Scientist: The target is a PsbP protein from Sphaerotilaceae, possibly only one domain of it, and the binder is a 70-residue minibinder. Here are both chains.
Target sequence: MTPLATLAMAMSLPACTPTMDWRAVRLEPDARLQFPCKPDRHERSVELPGDAAPARVPARMLVCDAGEVTWSATQYTLADPNAATAAAASLQAVLLDNLKARDVQASSPQVPGATPGTAWRATMSGQRPDGSAVQARALFVARGARVYQLVVLARPKADAGWIPAAQEFLDGLRWSV
Starting binder: MTETIEESMERFAEELEERFGEDLKGRPTLEWLLLLEYKRLREEGKSNEEAREIIRKRLRKRIEEERRRQ

In silico complex, binder last:
Amino acid sequence: MTPLATLAMAMSLPACTPTMDWRAVRLEPDARLQFPCKPDRHERSVELPGDAAPARVPARMLVCDAGEVTWSATQYTLADPNAATAAAASLQAVLLDNLKARDVQASSPQVPGATPGTAWRATMSGQRPDGSAVQARALFVARGARVYQLVVLARPKADAGWIPAAQEFLDGLRWSV
Amino acid sequence: MTETIEESMERFAEELEERFGEDLKGRPTLEWLLLLEYKRLREEGKSNEEAREIIRKRLRKRIEEERRRQ
């Protein structure tokens, strides 16, 4: 660190580096999240698992890669609250299959603002599509006609600080009052 | 003239839906994971076409594995 870099670096701390630069973000109309890096936003029409018809729904996705950890949040909008509850369960099963998950430990926490009984929180070991190992932590909830899917994927070399950060990320989902 | 990695990823997502939509039905997480792998390959220096072909092969392999398990 040079003296010139030091003066500029008070404002140039690695805030532009995707490691632990927490950002408040929104998923409209009322969800608020915190990400440890600046996420990219994507909107897609996606086909959901299960027998709900029509199965294509709007999805809004926030994703950032911070070195060895990928942080994501996806909002799916369904036709009604019952469809959202059913879709949340189906999406949980698909996540486990997609990651070839092992050592799954799951719970049903209370999440303020979520539809009662719809929260699913889990840790697991798995594989990315390229076959490489990951550790994953996930939260699913339904609220109204929407499903929220938060997933953290950590590579084996990830600094252990990702674990408390994942807790903060998954615990940070809130809705405006 | 020059396309960002994110712009190329969005166009690749359209290709995956067009060509593999039947096999991606009900699998939005798989599609998403494949797009993240594409992005990482590009950031590692693979060209657009090299990265896309690697991802297509991974998807075809996964589809074949699913058919054998069914």
């Amino acid at each position: 660190m040079t003296p010139l870099a030091t003066l500029a670096m008070a404002m140039s701390l690695p805030a532009c580096t995707p490691t632990m630069d927490w950002r408040a973000v929104r998923l409209e109309p009322d969800a608020r999240l915190q990400f440890p890096c600046k996420p990219d936003r994507h909107e897609r029409s996606v086909e959901l698992p299960g027998d709900a018809a029509p199965a294509r729904v709007p999805a809004r996705m926030l994703v950032c890669d911070a070195g060895e950890v990928t942080w994501s949040a996806t909002q799916y909008t369904l036709a009604d609250p019952n469809a959202a509850t059913a879709a949340a369960a189906s999406l949980q099963a698909v996540l486990l299959d997609n990651l070839k998950a092992r050592d799954v430990q799951a719970s049903s926490p209370q999440v303020p603002g979520a539809t009662p009984g719809t929260a699913w929180r889990a840790t697991m070991s798995g594989q990315r599509p390229d076959g490489s190992a990951v550790q994953a932590r996930a939260l699913f909830v339904a609220r109204g006609a929407r499903v929220y899917q938060l997933v953290v994927l950590a590579r084996p070399k990830a600094d252990a600080g990702w674990i408390p950060a994942a807790q903060e990320f998954l615990d940070g989902l809130r809705w405006s009052v | 003239m020059t396309e960002t990695i994110e712009e190329s990823m969005e166009r690749f997502a359209e290709e995956l839906e067009e060509r593999f939509g039947e096999d991606l039905k009900g699998r939005p997480t798989l599609e998403w994971l494949l797009l993240l792998e594409y992005k990482r390959l590009r950031e590692e220096g693979k060209s657009n076409e090299e990265a896309r072909e690697i991802i297509r092969k991974r998807l075809r392999k996964r589809i074949e594995e699913e058919r054998r398990r069914q």
How does the starting design sit?

Colleague: It lays three helices on the target. In helix 2, the binder's Trp32 packs against the target's Met61, Val63 and Thr70, while Pro28 covers Val46, and Leu33 and Leu34 cover Pro129. Charged pairs surround that core: binder Glu17 and Glu31 with target Arg44, binder Lys39 with target Asp40, and binder Arg27 and Arg69 with target Asp97. Some acids look misplaced, with Glu6 near Asp40 and Glu66 near Asp97. All of this is computed: no laboratory affinity measurement supports these structures or rankings.

Scientist: Take K25R/E37N first. Lys25, in the loop before helix 2, packs on the target's Glu47. Glu37, in helix 2, packs on Pro129 and Asp130 and hydrogen-bonds to Asp130's backbone, though its charge sits close to that same aspartate.

Colleague: This candidate ranks level with the starting design, which stays the current lead. Arg25 adds a salt bridge to Glu47, but Asn37 keeps only a faint touch on Asp130. Gain and loss may offset each other.

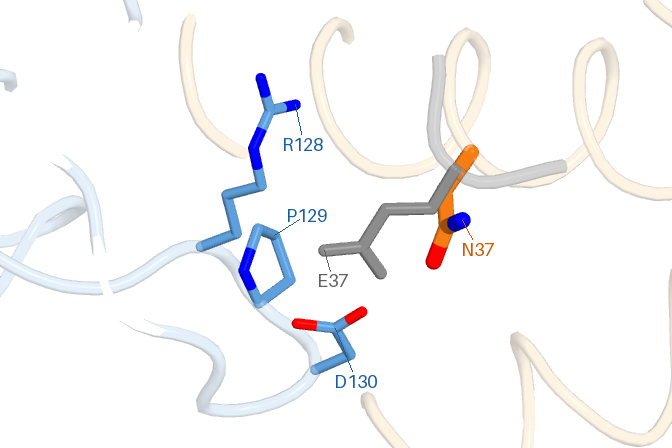
Close-up of E37N, with the old side chain gray, the new one orange and the target's Arg128, Pro129 and Asp130 blue. These views use one predicted model apiece and draw its polar contacts as dashes; the text goes by what most predictions agree on, which may be fewer bonds.

Scientist: Next is P28R/L34I/E37K. Pro28 opens helix 2 against the target's Val46, Leu34 packs on Pro129, and Glu37 has the contacts just described.

Colleague: Predicted affinity decreases sharply, and the lead stands. The model no longer settles on a reliable placement, so there are no new contacts to interpret. A bulky charge replacing proline beside Val46 is a plausible problem, but the three substitutions aren't separated.

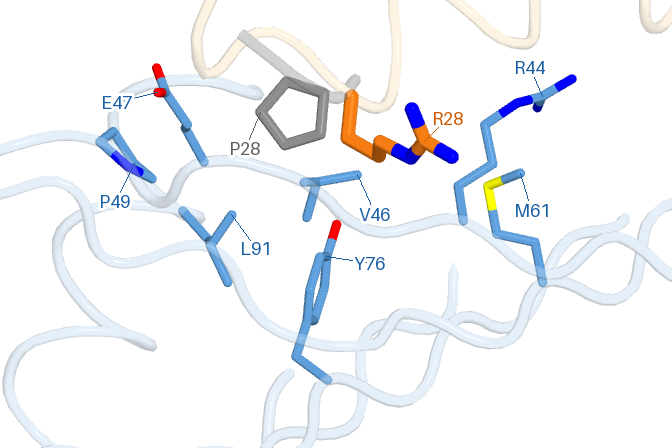
Close-up of P28R, with the target's Arg44, Val46, Glu47, Pro49, Met61, Tyr76 and Leu91.

Scientist: What about E37Q alone, which removes the charge at that helix 2 position near Pro129 and Asp130?

Colleague: No real change in predicted binding, so the lead is kept. Gln37 still packs on Pro129 but loses the hydrogen bond to Asp130's backbone. Relief from the like charge near Asp130 may make up for that.

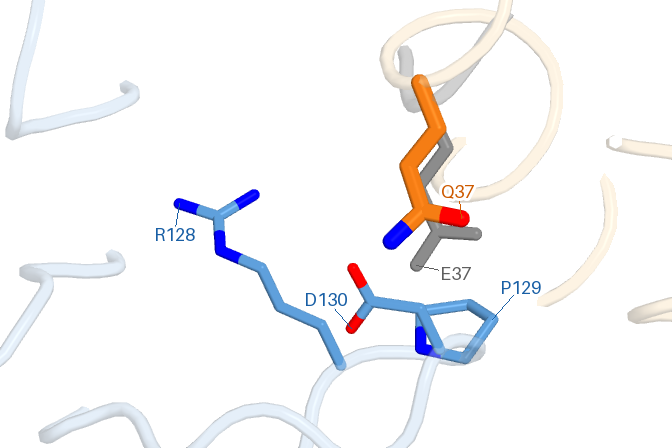
Close-up of E37Q, with the target's Arg128, Pro129 and Asp130.

Scientist: And K25I alone? It puts an apolar side chain where the loop's Lys25 packs on the target's Glu47.

Colleague: It ranks about equal, and the lead doesn't move. Ile25 still packs on Glu47, and the binder's Leu33 picks up the target's Leu153. Packing at position 25 seems to matter more than charge.

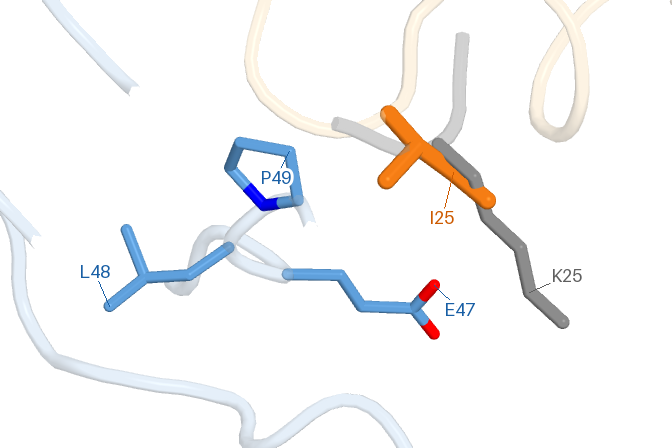
Close-up of K25I, with the target's Glu47, Leu48 and Pro49.

Scientist: Now E6D, in helix 1. Glu6 lies near the target's Asp40, acid facing acid.

Colleague: Predicted binding is essentially unchanged, and the lead remains. Asp6 is still an acid near Asp40, so the substitution shortens the side chain without removing the likely repulsion.

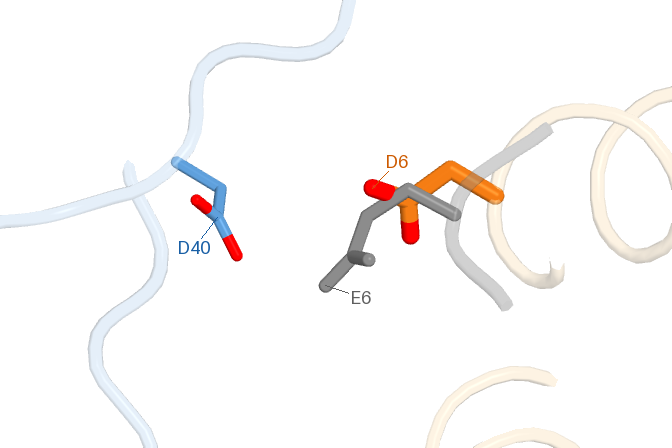
Close-up of E6D, with the target's Asp40.

Scientist: Then K25R/L34I: the loop lysine on the target's Glu47 again, plus helix 2's Leu34 on Pro129.

Colleague: On a par with the lead, which is retained. Arg25 gains a salt bridge to Glu47, and Ile34 still packs on Pro129, while binder Glu17 loses its bridge to target Arg44. Isoleucine is about as greasy as leucine, so L34I is an unlikely culprit in the earlier collapse.

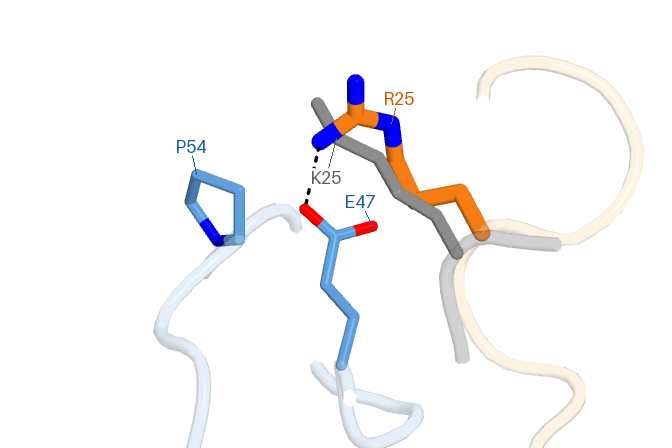
Close-up of K25R, with the target's Glu47 and Pro54.

Scientist: Consider E6K/E14D, both in helix 1. Glu6 faces the target's Asp40, and Glu14 has no steady contact.

Colleague: This one ranks better than the starting design and becomes the current lead. Lys6 hydrogen-bonds to Arg41's backbone and packs on His42, while Asp14 forms a salt bridge with Arg44. Replacing an acid near Asp40 with a base is a likely help, but the pair shares the credit.

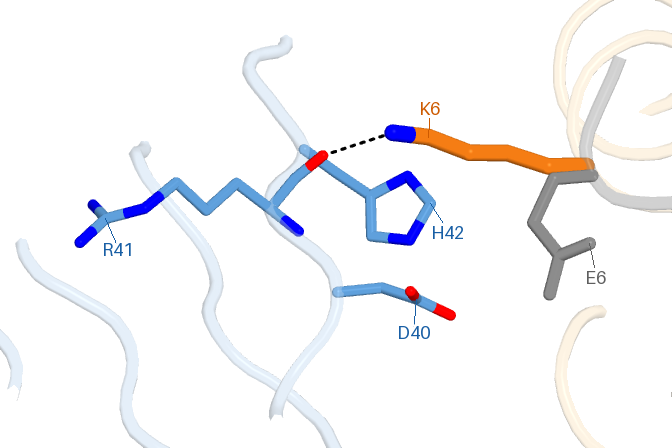
Close-up of E6K, with the target's Asp40, Arg41 and His42.

Scientist: Now W32K, in the middle of helix 2. In the current lead, Trp32 packs on the target's His42, Met61 and Val63.

Colleague: It is a far poorer predicted binder, and the lead holds. The model finds no dependable placement for the complex. With only one substitution, the fault lies at this position: a charged lysine probably can't replace a large apolar surface against Met61 and Val63.

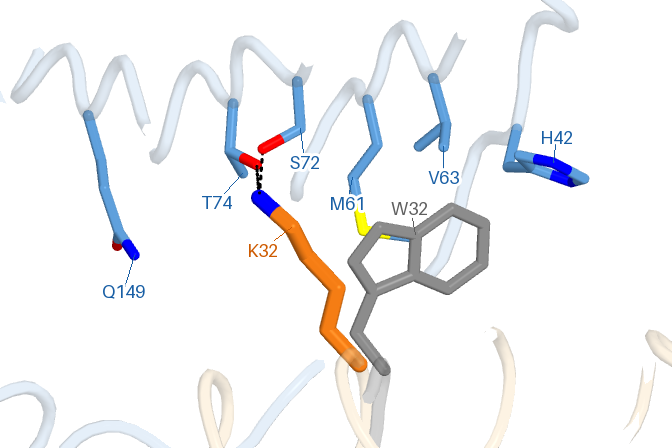
Close-up of W32K, with the target's His42, Met61, Val63, Ser72, Thr74 and Gln149.

Scientist: Next, A13V/R27L. Ala13, in helix 1, packs on the target's Arg44. Arg27, in the loop, has a salt bridge to Asp97 and a hydrogen bond to Asn98.

Colleague: The candidate ranks worse, leaving the lead in place. Val13 still packs on Arg44, but Leu27 only grazes Val94 and Asn98. Leucine's side chain can't hydrogen-bond, which may be the cost, though the two substitutions come together.

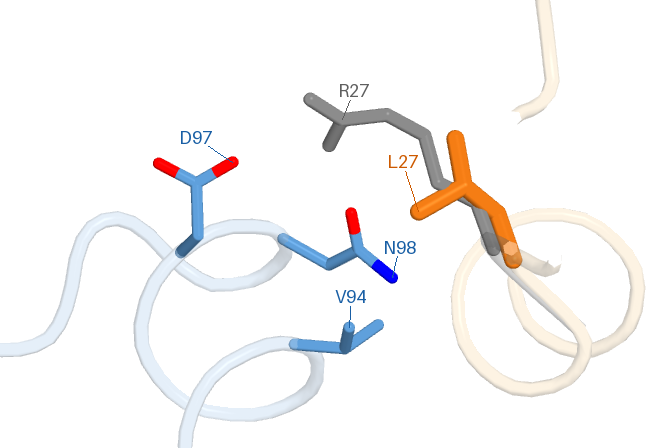
Close-up of R27L, with the target's Val94, Asp97 and Asn98.

Scientist: How does E31N/L33I do? Both are in helix 2: Glu31 has a salt bridge to the target's Arg44, and Leu33 packs on Pro129.

Colleague: It is predicted to diminish binding, so the lead stays. Ile33 keeps Pro129 and adds Leu153, but Asn31 has no steady contact. Losing the charge partner for Arg44 is a reasonable suspect, not an isolated cause.

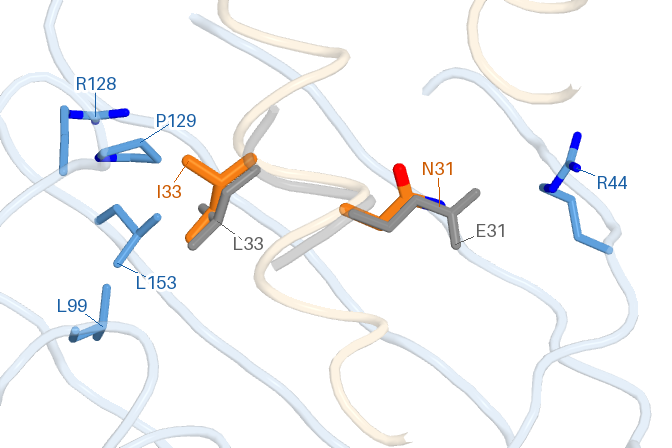
Close-up of L33I and E31N, with the target's Arg44, Leu99, Arg128, Pro129 and Leu153.

Scientist: In helix 1, M9W/A13K enlarges two side chains: Met9 on the target's His42 and Ala13 on Arg44.

Colleague: A poorer predicted binder than the lead, which is unchanged. Trp9 and Lys13 pack on the same target residues as before, but the binder's Asp14 loses its salt bridge to Arg44. Lys13 also places a positive charge by that arginine, which may hurt.

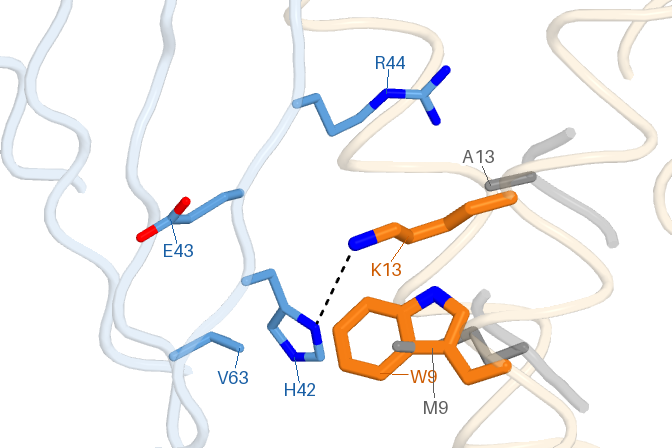
Close-up of A13K and M9W, with the target's His42, Glu43, Arg44 and Val63.

Scientist: Back to the central tryptophan on the target's His42, Met61 and Val63, this time as W32M.

Colleague: It comes out even with the lead, which is not replaced. Met32 packs on Met61, Val63 and Ser72, although the binder's Lys6 loses its contacts with Arg41 and His42. Methionine is also large and apolar, which would explain why it is tolerated where lysine isn't.

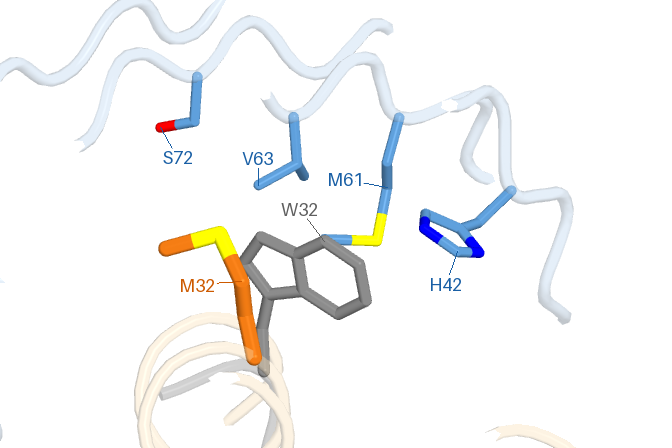
Close-up of W32M, with the target's His42, Met61, Val63 and Ser72.

Scientist: Try E66M in helix 3. Glu66 sits close to the target's Asp97, another acid.

Colleague: It is predicted to boost binding, and it takes over as the current lead. Met66 makes no steady contact of its own, so the benefit probably comes from removing a negative charge near Asp97.

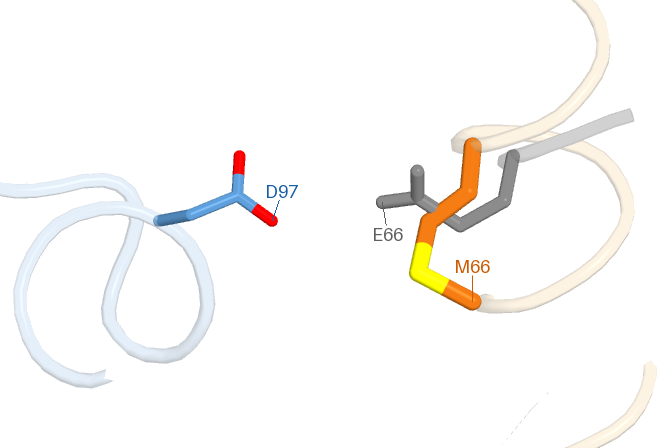
Close-up of E66M, with the target's Asp97.

Scientist: What of E10D/G26E/L33S? Glu10, in helix 1, has a salt bridge to the target's Arg44. Gly26, in the loop, lightly touches Glu47, Leu48, Pro49 and Val94. Leu33, in helix 2, packs on Pro129.

Colleague: Predicted affinity falls steeply, and the lead survives. Asp10 and Ser33 barely reach their old partners, while Glu26 packs on Glu47, Leu48 and Pro49. Acid against acid at Glu47 is one likely fault, but the three can't be ranked.

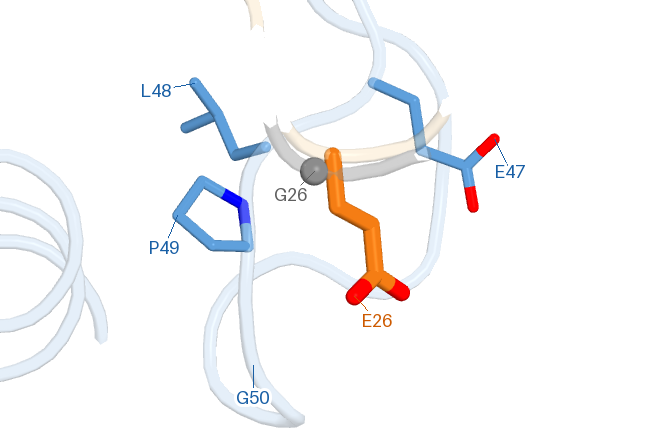
Close-up of G26E, with the target's Glu47, Leu48, Pro49 and Gly50.

Scientist: Now K6T/R62Y/E65D. Lys6 holds the target's Arg41 backbone and His42. In helix 3, Arg62 bonds to Asp97 through both its backbone and its charge, and Glu65 pairs with Lys100.

Colleague: This ranks worse, and the lead is kept. Thr6 hardly meets His42, Tyr62 shifts to Asn98, and Asp65 keeps its bridge to Lys100. Two positive charges near target acids are gone, a plausible but unseparated cause.

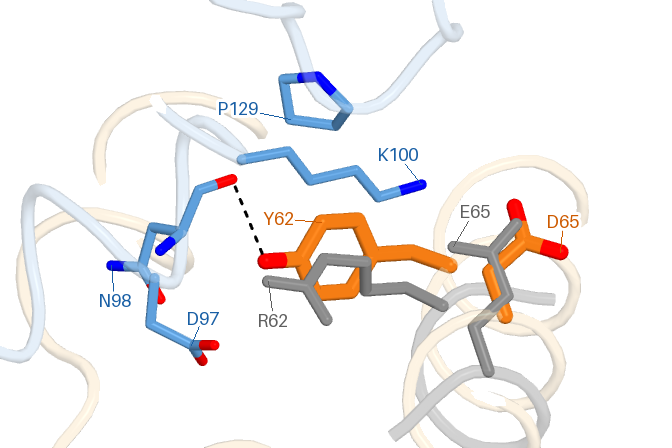
Close-up of R62Y and E65D, with the target's Asp97, Asn98, Lys100 and Pro129.

Scientist: And K6E/P28Q/K39Y? Lys6 has the contacts just named, Pro28 packs on the target's Val46, Tyr76 and Leu91, and helix 2's Lys39 has a salt bridge to Asp40.

Colleague: It is a much poorer predicted binder, so the lead carries on. Glu6 is again an acid near Asp40, Gln28 keeps only Val46, and Tyr39 just brushes Asp40. Losing two positive charges around Asp40 probably hurts, with an unknown share due to Pro28.

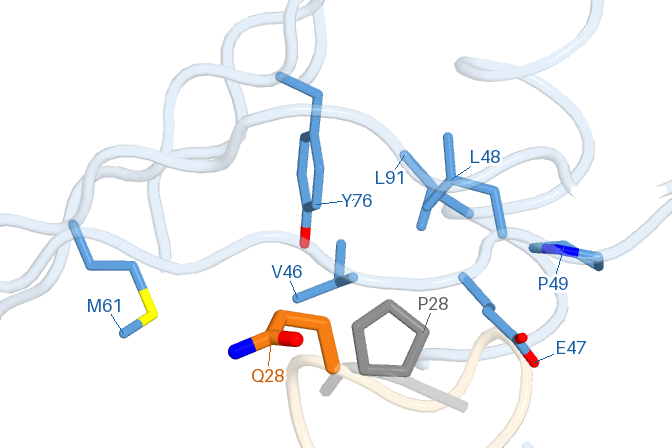
Close-up of P28Q, with the target's Val46, Glu47, Leu48, Pro49, Met61, Tyr76 and Leu91.

Scientist: Then M9Q/R27Q/E31F. Met9 packs on the target's His42. Arg27 packs on Val94, pairs with Asp97 and hydrogen-bonds to Asn98. Glu31 has its salt bridge to Arg44.

Colleague: It ranks far better and becomes the current lead. Gln9 scarcely touches His42, Gln27 keeps the hydrogen bond to Asn98 but not the bridge to Asp97, and Phe31 packs on Arg44. An aromatic ring can stack well on arginine, so Phe31 may contribute, but nothing isolates it from the other two.

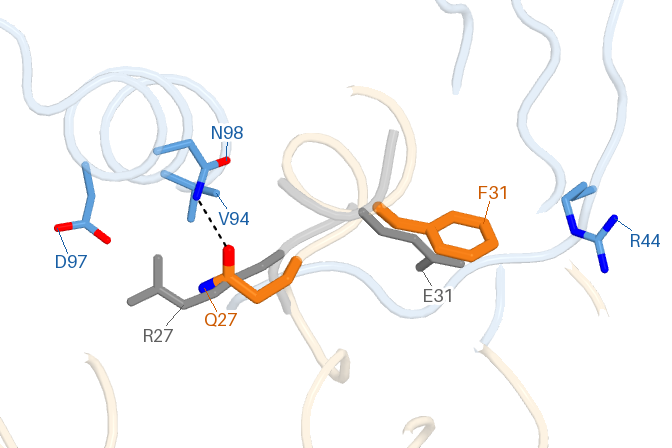
Close-up of R27Q and E31F, with the target's Arg44, Val94, Asp97 and Asn98.

Scientist: So which design ends up best?

Colleague: That last one. It carries E6K, M9Q, E14D, R27Q, E31F and E66M, and is predicted to bind far better than the starting design.
Final binder: MTETIKESQERFADELEERFGEDLKGQPTLFWLLLLEYKRLREEGKSNEEAREIIRKRLRKRIEEMRRRQ

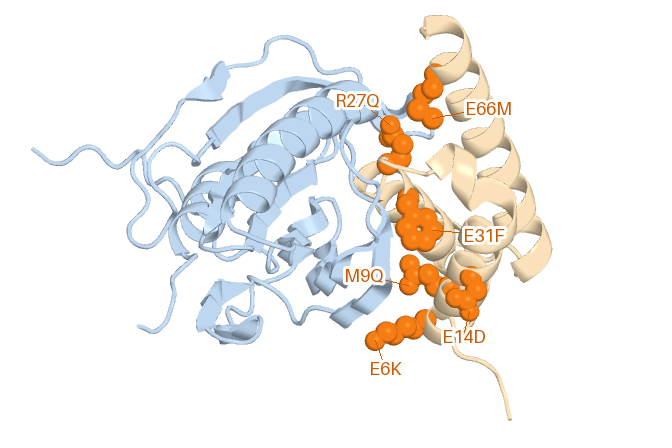
The whole final complex, with the target pale blue, the binder pale orange and the side chains that differ from the start as orange spheres.

Scientist: What does this target want from a binder?

Colleague: The predictions favor a greasy helix 2 framed by well-matched charges. Position 32 is the clearest case: it needs a large apolar side chain, tryptophan or methionine, against the target's Met61, and not lysine. Proline at 28, by Val46, and leucine at 33, on Pro129, look worth keeping, although their replacements were only tried in company. Leucine or isoleucine seems fine at 34.

Scientist: And the charges?

Colleague: Keep acids away from the target's Asp97: E66M shows that on its own. Near Asp40, lysine at 6 and 39 looks preferable to an acid or a neutral side chain, with the doubt that comes from combined substitutions. Around Arg44, acids at 10, 14 and 17 suit the site, position 31 seems to want a side chain that engages the arginine, and a lysine at 13 is a risk. At 27, a side chain able to hydrogen-bond with Asn98 looks safer than leucine. Position 26 is better left as glycine than given an acid facing Glu47. Positions 25 and 37 are forgiving, so they are poor places to look for large predicted gains.